# Editing a minibinder against a Stegomyia Pol polyprotein

Target sequence: MVQHGRCNANEWIFDSGTSSHMCREKAILKEAKEVSDSVAVANSMETPVVAKGNVTIKVDVGGATEILDVSEVLCIPDLAMNLLSVHKICSRGHRVVFTNDVCKVIDRSGHVVAVGEQQGGLYRLRQSGRNVTCMTAPKEDIG

Starting sequence of the 80-residue binder: EFEIDLKELDELIEFLKELFSNFIKENPNLSEEEAVRRLAEYFERAKEEVVRRFGRKYVIFLYMFFNFHFRFYLFRRFRR

Modelled complex:
Amino acid sequence: MVQHGRCNANEWIFDSGTSSHMCREKAILKEAKEVSDSVAVANSMETPVVAKGNVTIKVDVGGATEILDVSEVLCIPDLAMNLLSVHKICSRGHRVVFTNDVCKVIDRSGHVVAVGEQQGGLYRLRQSGRNVTCMTAPKEDIG
Amino acid sequence: EFEIDLKELDELIEFLKELFSNFIKENPNLSEEEAVRRLAEYFERAKEEVVRRFGRKYVIFLYMFFNFHFRFYLFRRFRR
């Protein structure tokens, strides 16, 4: 079966096989430090790491836009998607709770700070602020 | 619904990494079609083992691991 799965460069998925957060594009990193390193993603072939830094993501939590700060992110251009490490999240004291269709990241104060939705066997971070409609021009600008 | 236990997750991740490493080591010269078939066999056996050792609640992690990491490996190996 051919899966229609275009991966958006800014899309993040929750990952169960790595201990580090990983992104595809260096441009989204804040305080980026360029590096010339490599890592074996889930004990597979060595994969180049070109930068390290932090990422800020606008997320949708219960219909509200929230800010998710992600630190210690490795930039690995060869990845198909950006990865949020469940292991790293839990090791930092957050709780991650799974149901059939969603997962939730809960901070130490009990607040849900991120939600993942299952699509195609992957849990995709529910993001906001990404719906820029370049193909639809405003017809009228008066209220 | 279940909450992730970090100790159980550590053990599961090590199991999944070993499974992946063994697949790579034991199947060095397969064609893409043979690799896909062999992966399916590994998945079914791994599913039984995950249920036995960690419980059915963690089967979703096996699916997540296969849907990303094995596909990423195949893409890198066969450059597709």

The target is the retrovirus-related Pol polyprotein from transposon TNT 1-94-like beta-barrel domain-containing protein of Stegomyia, possibly a single domain of it. All structures and binding outcomes here are computed, not measured.

## The site

The binder's N-terminal loop pairs with the target strand carrying Val96 and Phe98. Helix 1 of the binder runs past target His87 toward the target loop at Ala42 to Ser44. Helix 3 lies across the target's Phe14 to Gly17 and reaches its loop at Asp78 to Met81.

Each mutant is compared with the baseline, the best design so far. Edits are always in the binder, and residues belong to the binder unless identified as the target's.

## Tyr63Phe and Met64Arg

The mutant carrying Tyr63Phe and Met64Arg ranks worse than the starting design. In helix 3, Met64 rests against target Phe14, Asp15, Phe98 and Tyr123, whereas arginine only grazes target Gly121, Leu122 and Tyr123. Phe61 also loses its backbone hydrogen bond to target Ser16. Position 63 merely gives up a faint contact with target Gly121. Placing a charge in a largely aromatic pocket is the likelier problem, although the edits are not separated.

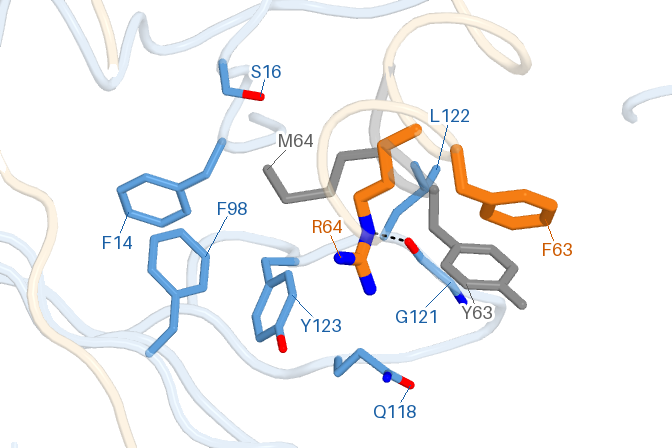
Met64Arg and Tyr63Phe near target Phe14, Phe98, Gly121 and Tyr123, with old side chains gray, new ones orange and target residues blue. Here and below, any dashes link polar atoms that lie close in one sampled model; some don't hold up in repeat predictions, and the text doesn't count them.

## Arg76Tyr

Arg76Tyr leaves the ranking about the same. Tyrosine keeps this helix 3 position against target Met45 but drops the hydrogen bond to target Thr47. Phe72 and Tyr73 now also reach target Met45, so added packing may offset the lost bond.

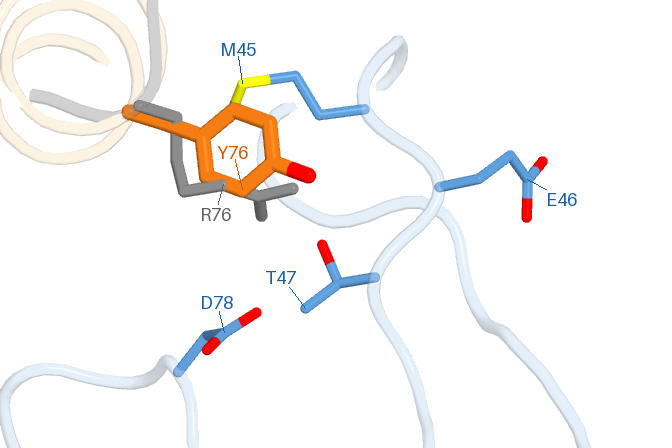
Arg76Tyr beside target Met45, Thr47 and Asp78.

## Met64Leu

With Met64Leu, the modelled interface deteriorates. Leucine contacts target Leu122 and Tyr123 but gives up target Phe14, Asp15 and Phe98, and the bond from Phe61 to target Ser16 disappears again. Since leucine is also hydrophobic, shape appears to matter: the flexible, unbranched methionine may reach where a branched side chain cannot.

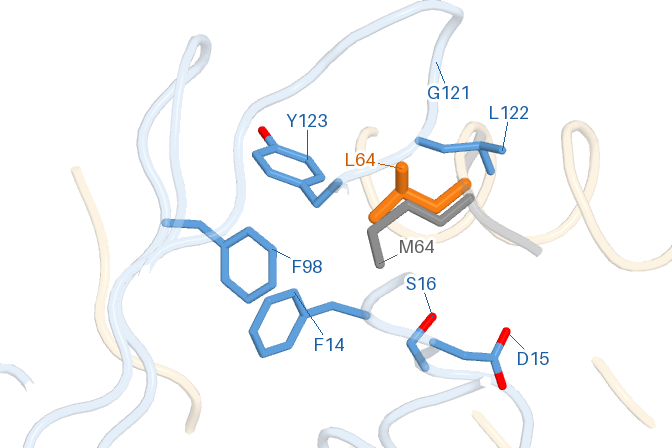
Met64Leu among target Phe14, Asp15, Phe98, Leu122 and Tyr123.

## Glu3Asp and Arg71Glu

Together, Glu3Asp and Arg71Glu are computed to be roughly neutral. In the N-terminal loop, aspartate preserves the salt bridge to target Arg95 but no longer lies against that side chain or target Val97. The backbone bond between Ile4 and target Val96 is also lost. Position 71 in helix 3 goes from no stable contact to brushing target His4, so reversing its charge probably matters little.

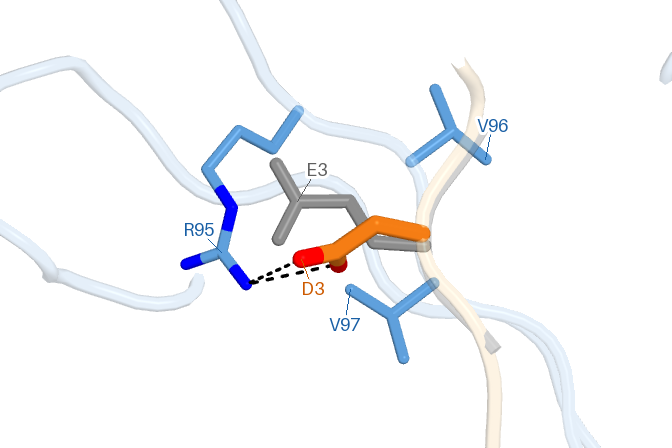
Glu3Asp next to target Arg95, Val96 and Val97.

## Ile4Phe and Met64His

Combining Ile4Phe with Met64His ranks far worse. Originally, Ile4 nestles against target Cys90, Val96 and Phe98, and Met64 meets the same Phe98. The mutant cannot be placed reliably on the target, so its contacts cannot be interpreted. Rigid rings may fit poorly on either side of target Phe98, but the loss cannot be divided between the edits.

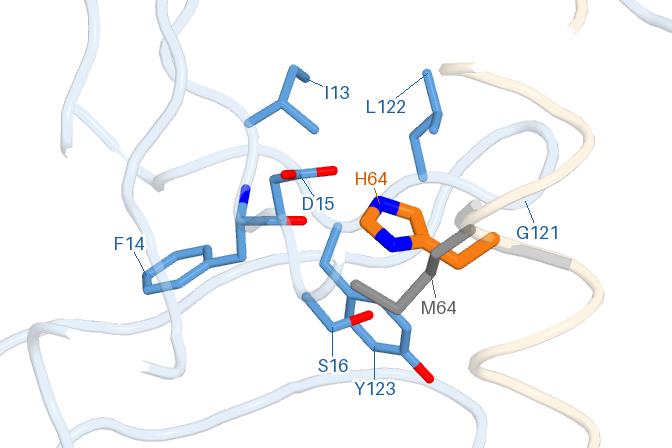
Met64His with target Phe14, Asp15, Ser16 and Tyr123.

## Glu3Asp and Phe65Trp

The pairing of Glu3Asp with Phe65Trp is computed to be unfavorable. Asp3 again keeps the salt bridge to target Arg95, while Ile4 loses its backbone bond. In helix 3, Phe65 sits against target Gly17 and Ala42, but tryptophan only skims target Ser16 and Gly17. Because Glu3Asp was tolerated in another pairing, suspicion falls on the bulkier ring, though it is not tested alone.

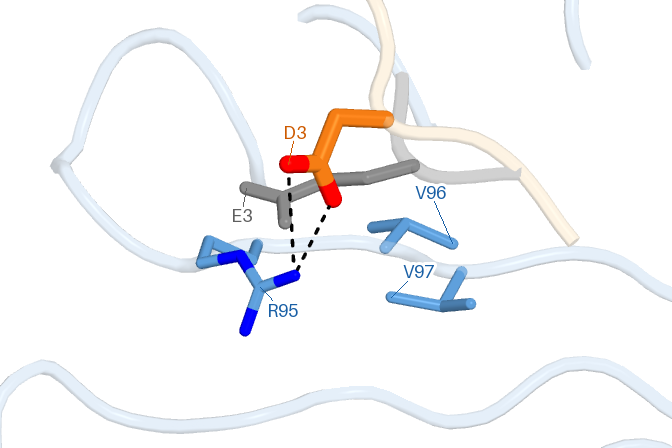
Glu3Asp alongside target Arg95 and Val97.

## Phe65Tyr

Phe65Tyr ranks about level with the baseline. The ring stays on target Gly17 but leaves target Ala42. Elsewhere, Lys17 gains a backbone hydrogen bond to target Asn43 and Phe72 reaches target Val41, which may compensate. The added hydroxyl finds no hydrogen-bond partner on the target.

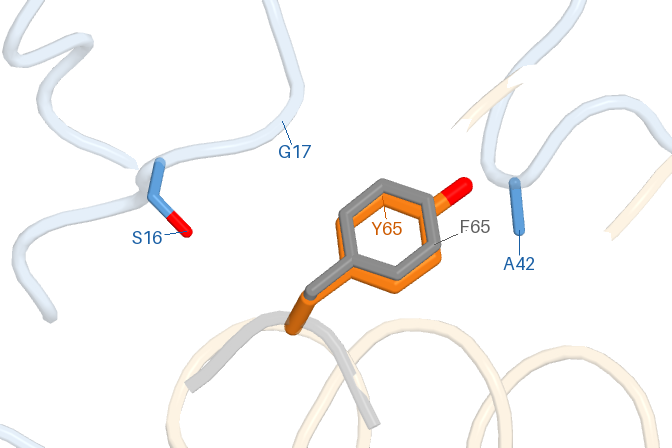
Phe65Tyr near target Ser16, Gly17 and Ala42.

## Tyr63Asp and Arg71Leu

The modelled interface holds steady with Tyr63Asp and Arg71Leu. Position 63 only brushes target Gly121 with either side chain, and position 71 has no lasting target contact before or after. Tolerance of such different chemistry suggests that these helix 3 positions lie outside the core of the interface.

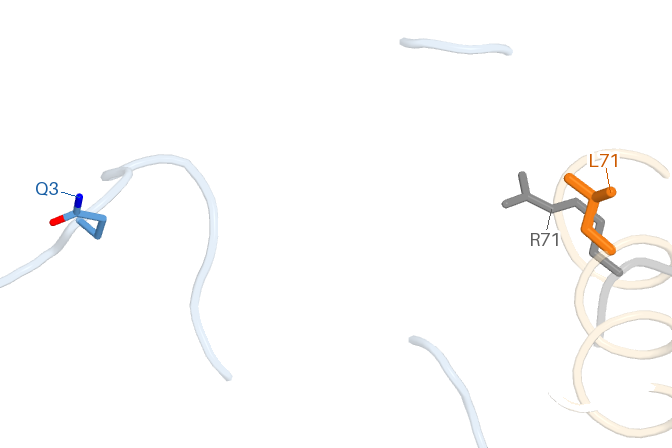
Arg71Leu with target Gln3.

## Arg76Glu

Arg76Glu is computed to be unfavorable. Glutamate loses the contact with target Met45 and the hydrogen bond to target Thr47, with nothing in their place. It also puts a negative charge near target Asp78. Repulsion and lost packing could explain why it fares worse than tyrosine, which is uncharged and stays on target Met45.

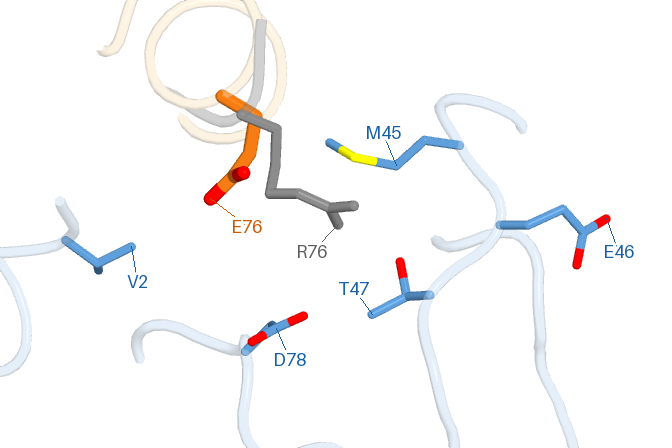
Arg76Glu near target Met45, Glu46, Thr47 and Asp78.

## Phe72Gln

With Phe72Gln, the modelled interface improves, and this mutant becomes the baseline. Phe72 in helix 3 lies against target Asp78 and Leu79. Glutamine keeps the contact with target Leu79 and hydrogen bonds to the backbone of target Asp78 and Ala80. A loop's exposed backbone offers polar partners that an amide can satisfy and a phenyl ring cannot, which plausibly explains the gain. In helix 1, Ile13 also reaches target Ser16, and Lys17 forms a backbone bond to target Asn43.

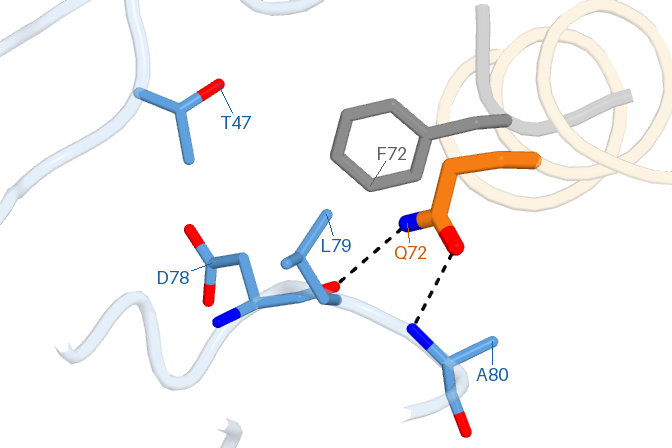
Phe72Gln against target Asp78, Leu79 and Ala80.

## Glu26Ala

Glu26Ala ranks far worse than the new baseline. Neither side chain at this helix 1 position makes a stable target contact. Yet Glu3, Leu9 and Ile13 lose contact with target Val97, Val86 and His87, respectively. An indirect effect on the binder's fold or placement is possible, but the contacts do not explain so large a drop.

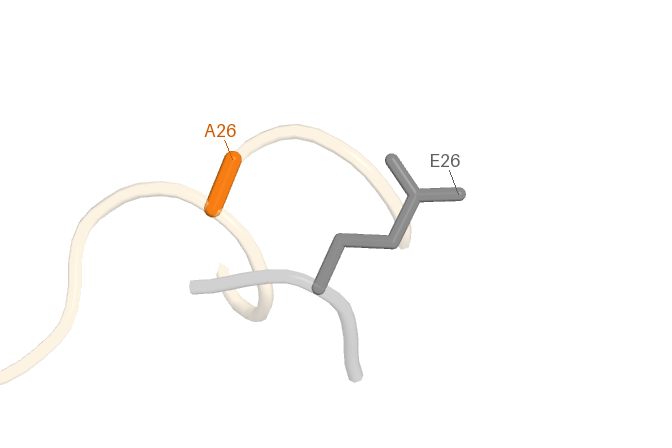
Glu26Ala, with no target residue close enough to be drawn.

## Phe65Tyr with Gln72 in place

On the baseline containing Gln72, Phe65Tyr ranks worse. Tyrosine again keeps target Gly17 and loses target Ala42. This time helix 1 also loosens: Ile13 leaves target His87, Lys17 leaves target Ala42, and Phe20 leaves target Ser44. The bond from Lys17 to target Asn43 is already in the baseline, so it may no longer offer compensation. An edit that is neutral in one background can be costly in another.

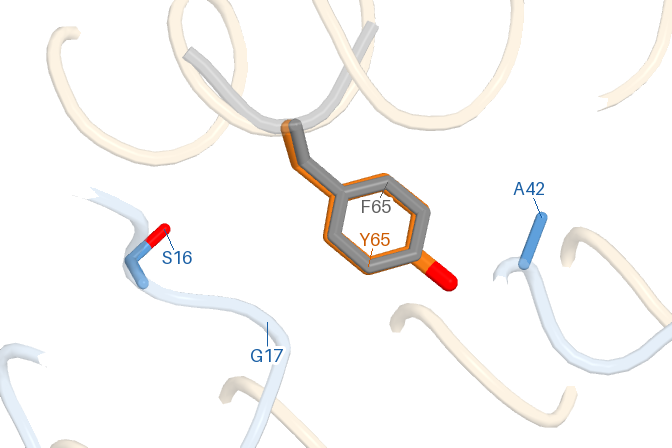
Phe65Tyr beside target Gly17 and Ala42.

## Lys17Gln

Lys17Gln is computed to make little difference. In helix 1, lysine lies against target Ala42 and Asn43 and makes a backbone bond to the latter, whereas glutamine only grazes target Gly17 and Val41. Phe20 picks up target Asn43 and Arg76 picks up target Asp78, while some N-terminal contacts fade. Lysine therefore seems replaceable despite its contacts.

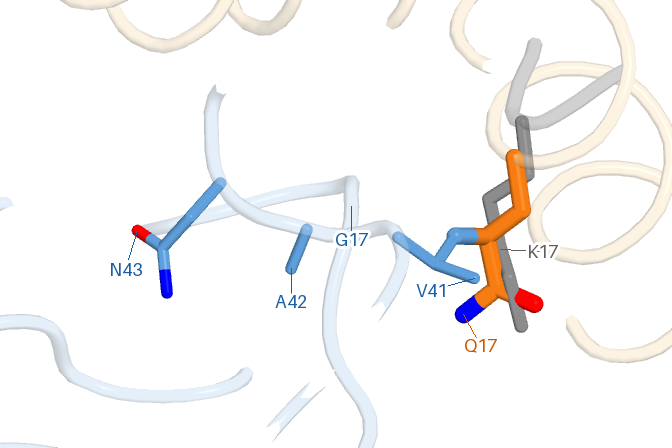
Lys17Gln near target Gly17, Val41, Ala42 and Asn43.

## Ile4Val and Ile13Met

The mutant with Ile4Val and Ile13Met ranks better, and both edits join Gln72 in the baseline. Valine retains the contacts with target Cys90, Val96 and Phe98 and the backbone bond to target Val96, and it adds target Val86. In helix 1, Met13 stays on target His87 and trades target Ser16 for target Thr18. The smaller valine may settle more snugly into its hydrophobic pocket, and methionine may use its extra reach, but neither edit can be credited alone.

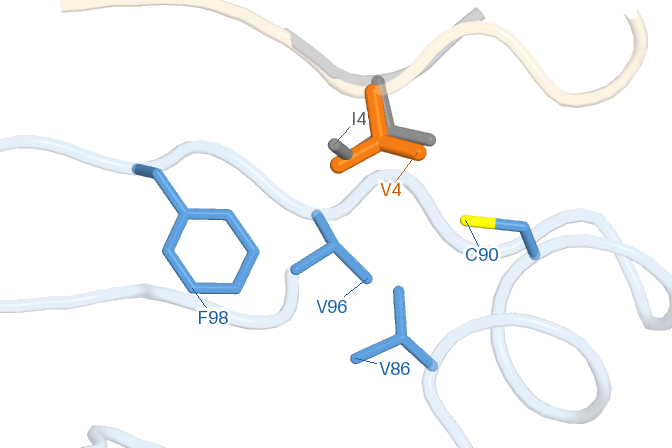
Ile4Val among target Val86, Cys90, Val96 and Phe98.

## Leu16Phe

Leu16Phe leaves the ranking essentially unchanged. Both side chains at this helix 1 position make only glancing contact with target Ser16. Lys17 loses target Ala42 and Ile24 loses target Ser44, without an evident penalty. The larger ring appears to find no additional target surface to cover.

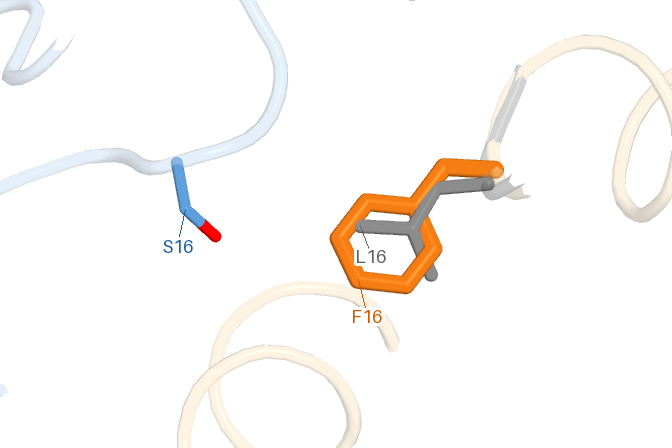
Leu16Phe next to target Ser16.

## Phe61Tyr

The modelled interface deteriorates with Phe61Tyr. Like phenylalanine, tyrosine at this helix 3 position contacts target Ser16 and Phe98 and makes the backbone bond to target Ser16. The contacts alone thus do not account for the result. One possibility is the cost of burying an unpaired hydroxyl near target Val86 and Phe98.

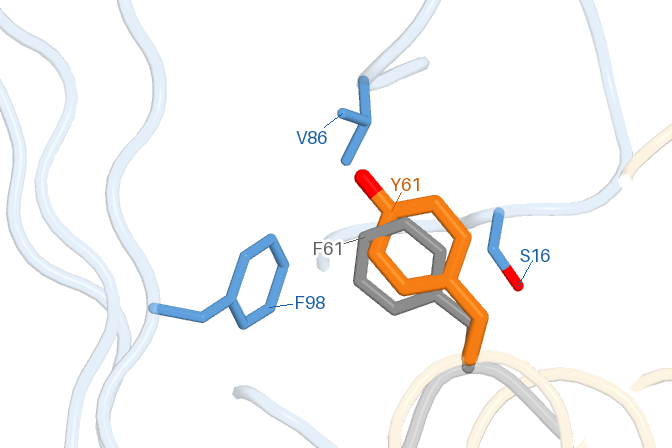
Phe61Tyr with target Ser16, Val86 and Phe98.

## Phe68Glu

Phe68Glu is computed to be unfavorable. From helix 3, Phe68 covers a hydrophobic patch formed by target Ile13, Leu79, Met81 and Leu83. Glutamate makes only light contact there and comes near target Asp15, while helix 1 loses contacts with target Ala42 and Ser44. A carboxylate is probably ill suited both to the nonpolar patch and to its acidic neighbor.

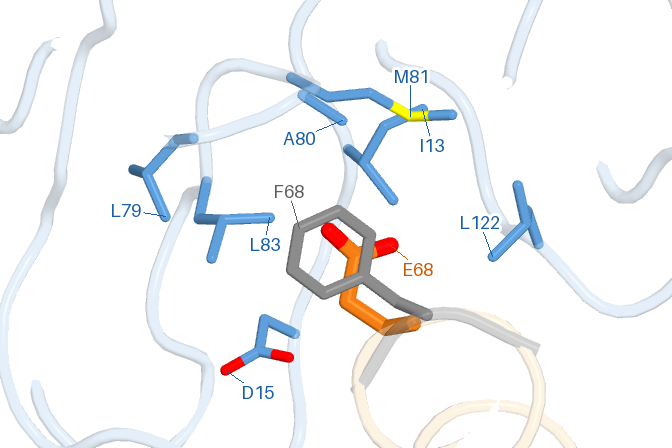
Phe68Glu among target Ile13, Asp15, Leu79, Met81 and Leu83.

## Phe2Met

Phe2Met ranks about the same as the baseline. In the N-terminal loop, methionine preserves both the side-chain contact and the backbone pairing with target Phe98. Backbone hydrogen bonds need no particular side chain, and an aromatic ring seems unnecessary for the packing.

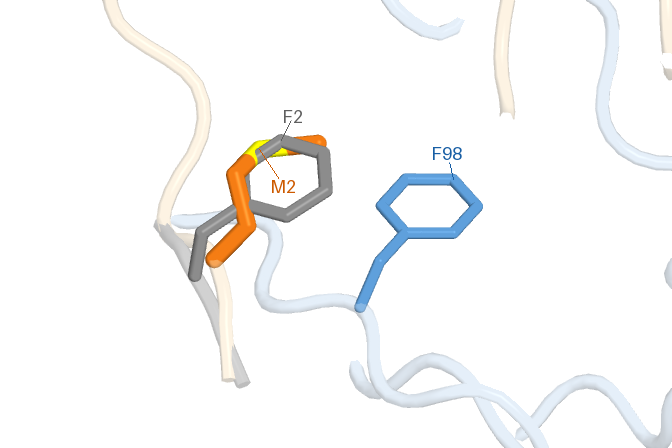
Phe2Met against target Phe98.

## Phe61Tyr and Arg76Leu

With Phe61Tyr and Arg76Leu together, the modelled interface deteriorates sharply. Tyr61 again keeps the contacts of phenylalanine. In this baseline Arg76 forms a salt bridge with target Asp78, which leucine exchanges for packing against target Met45. Helix 1 also loses contacts with target Ala42 and Ser44. Phe61Tyr alone costs less, so Arg76Leu appears to add to the penalty, perhaps through the lost charge pair, although it is not tested alone.

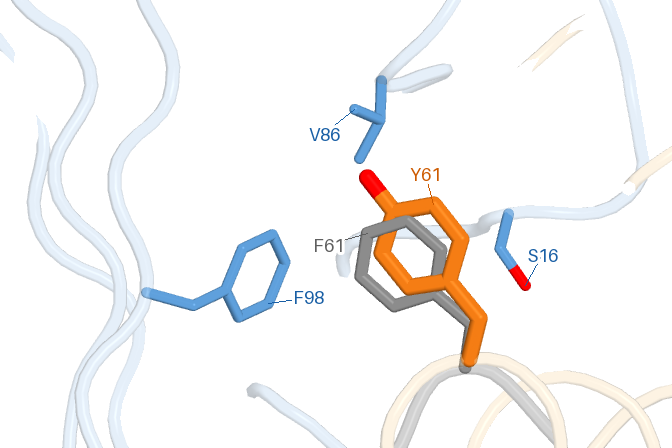
Phe61Tyr beside target Ser16, Val86 and Phe98.

## The final design

The best design carries Ile4Val, Ile13Met and Phe72Gln. It ranks far better than the start, and its interface is predicted with confidence.

Final sequence: EFEVDLKELDELMEFLKELFSNFIKENPNLSEEEAVRRLAEYFERAKEEVVRRFGRKYVIFLYMFFNFHFRQYLFRRFRR

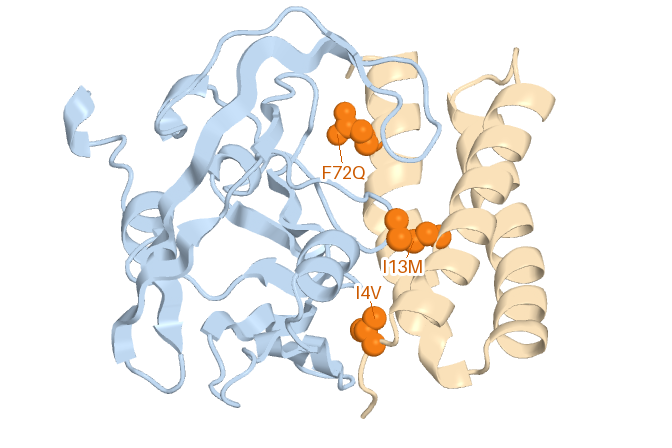
The final complex, with the target pale blue, the binder pale orange and the side chains changed by Ile4Val, Ile13Met and Phe72Gln as orange spheres.

## What this target wants from a binder

The predictions favor a nonpolar core on helix 3. Position 64 suits flexible methionine, reaching target Phe14, Phe98 and Tyr123. Positions 61, 65 and 68 suit phenylalanine, facing target Phe98, target Gly17 and Ala42, and the patch around target Met81, respectively. At the end of this row, the predictions favor polar partners: Gln72 for the backbone of target Asp78 and Ala80, and Arg76 for the side chain of target Asp78, although tyrosine at 76 is tolerated in the starting design.

At the N-terminus, the favored design pairs its backbone with target Val96 and Phe98, with a hydrophobic side chain at 2 and an acid at 3 facing target Arg95. Small, nonpolar Val4 is favored in combination with Met13 beside target His87. Positions 16, 17, 63 and 71 appear more permissive.

The predictions argue against branching or charge at 64, a hydroxyl at 61, larger rings at 65, acids at 68 or 76, and rings introduced together at 4 and 64. They also favor keeping Glu26, even though it makes no stable contact with the target.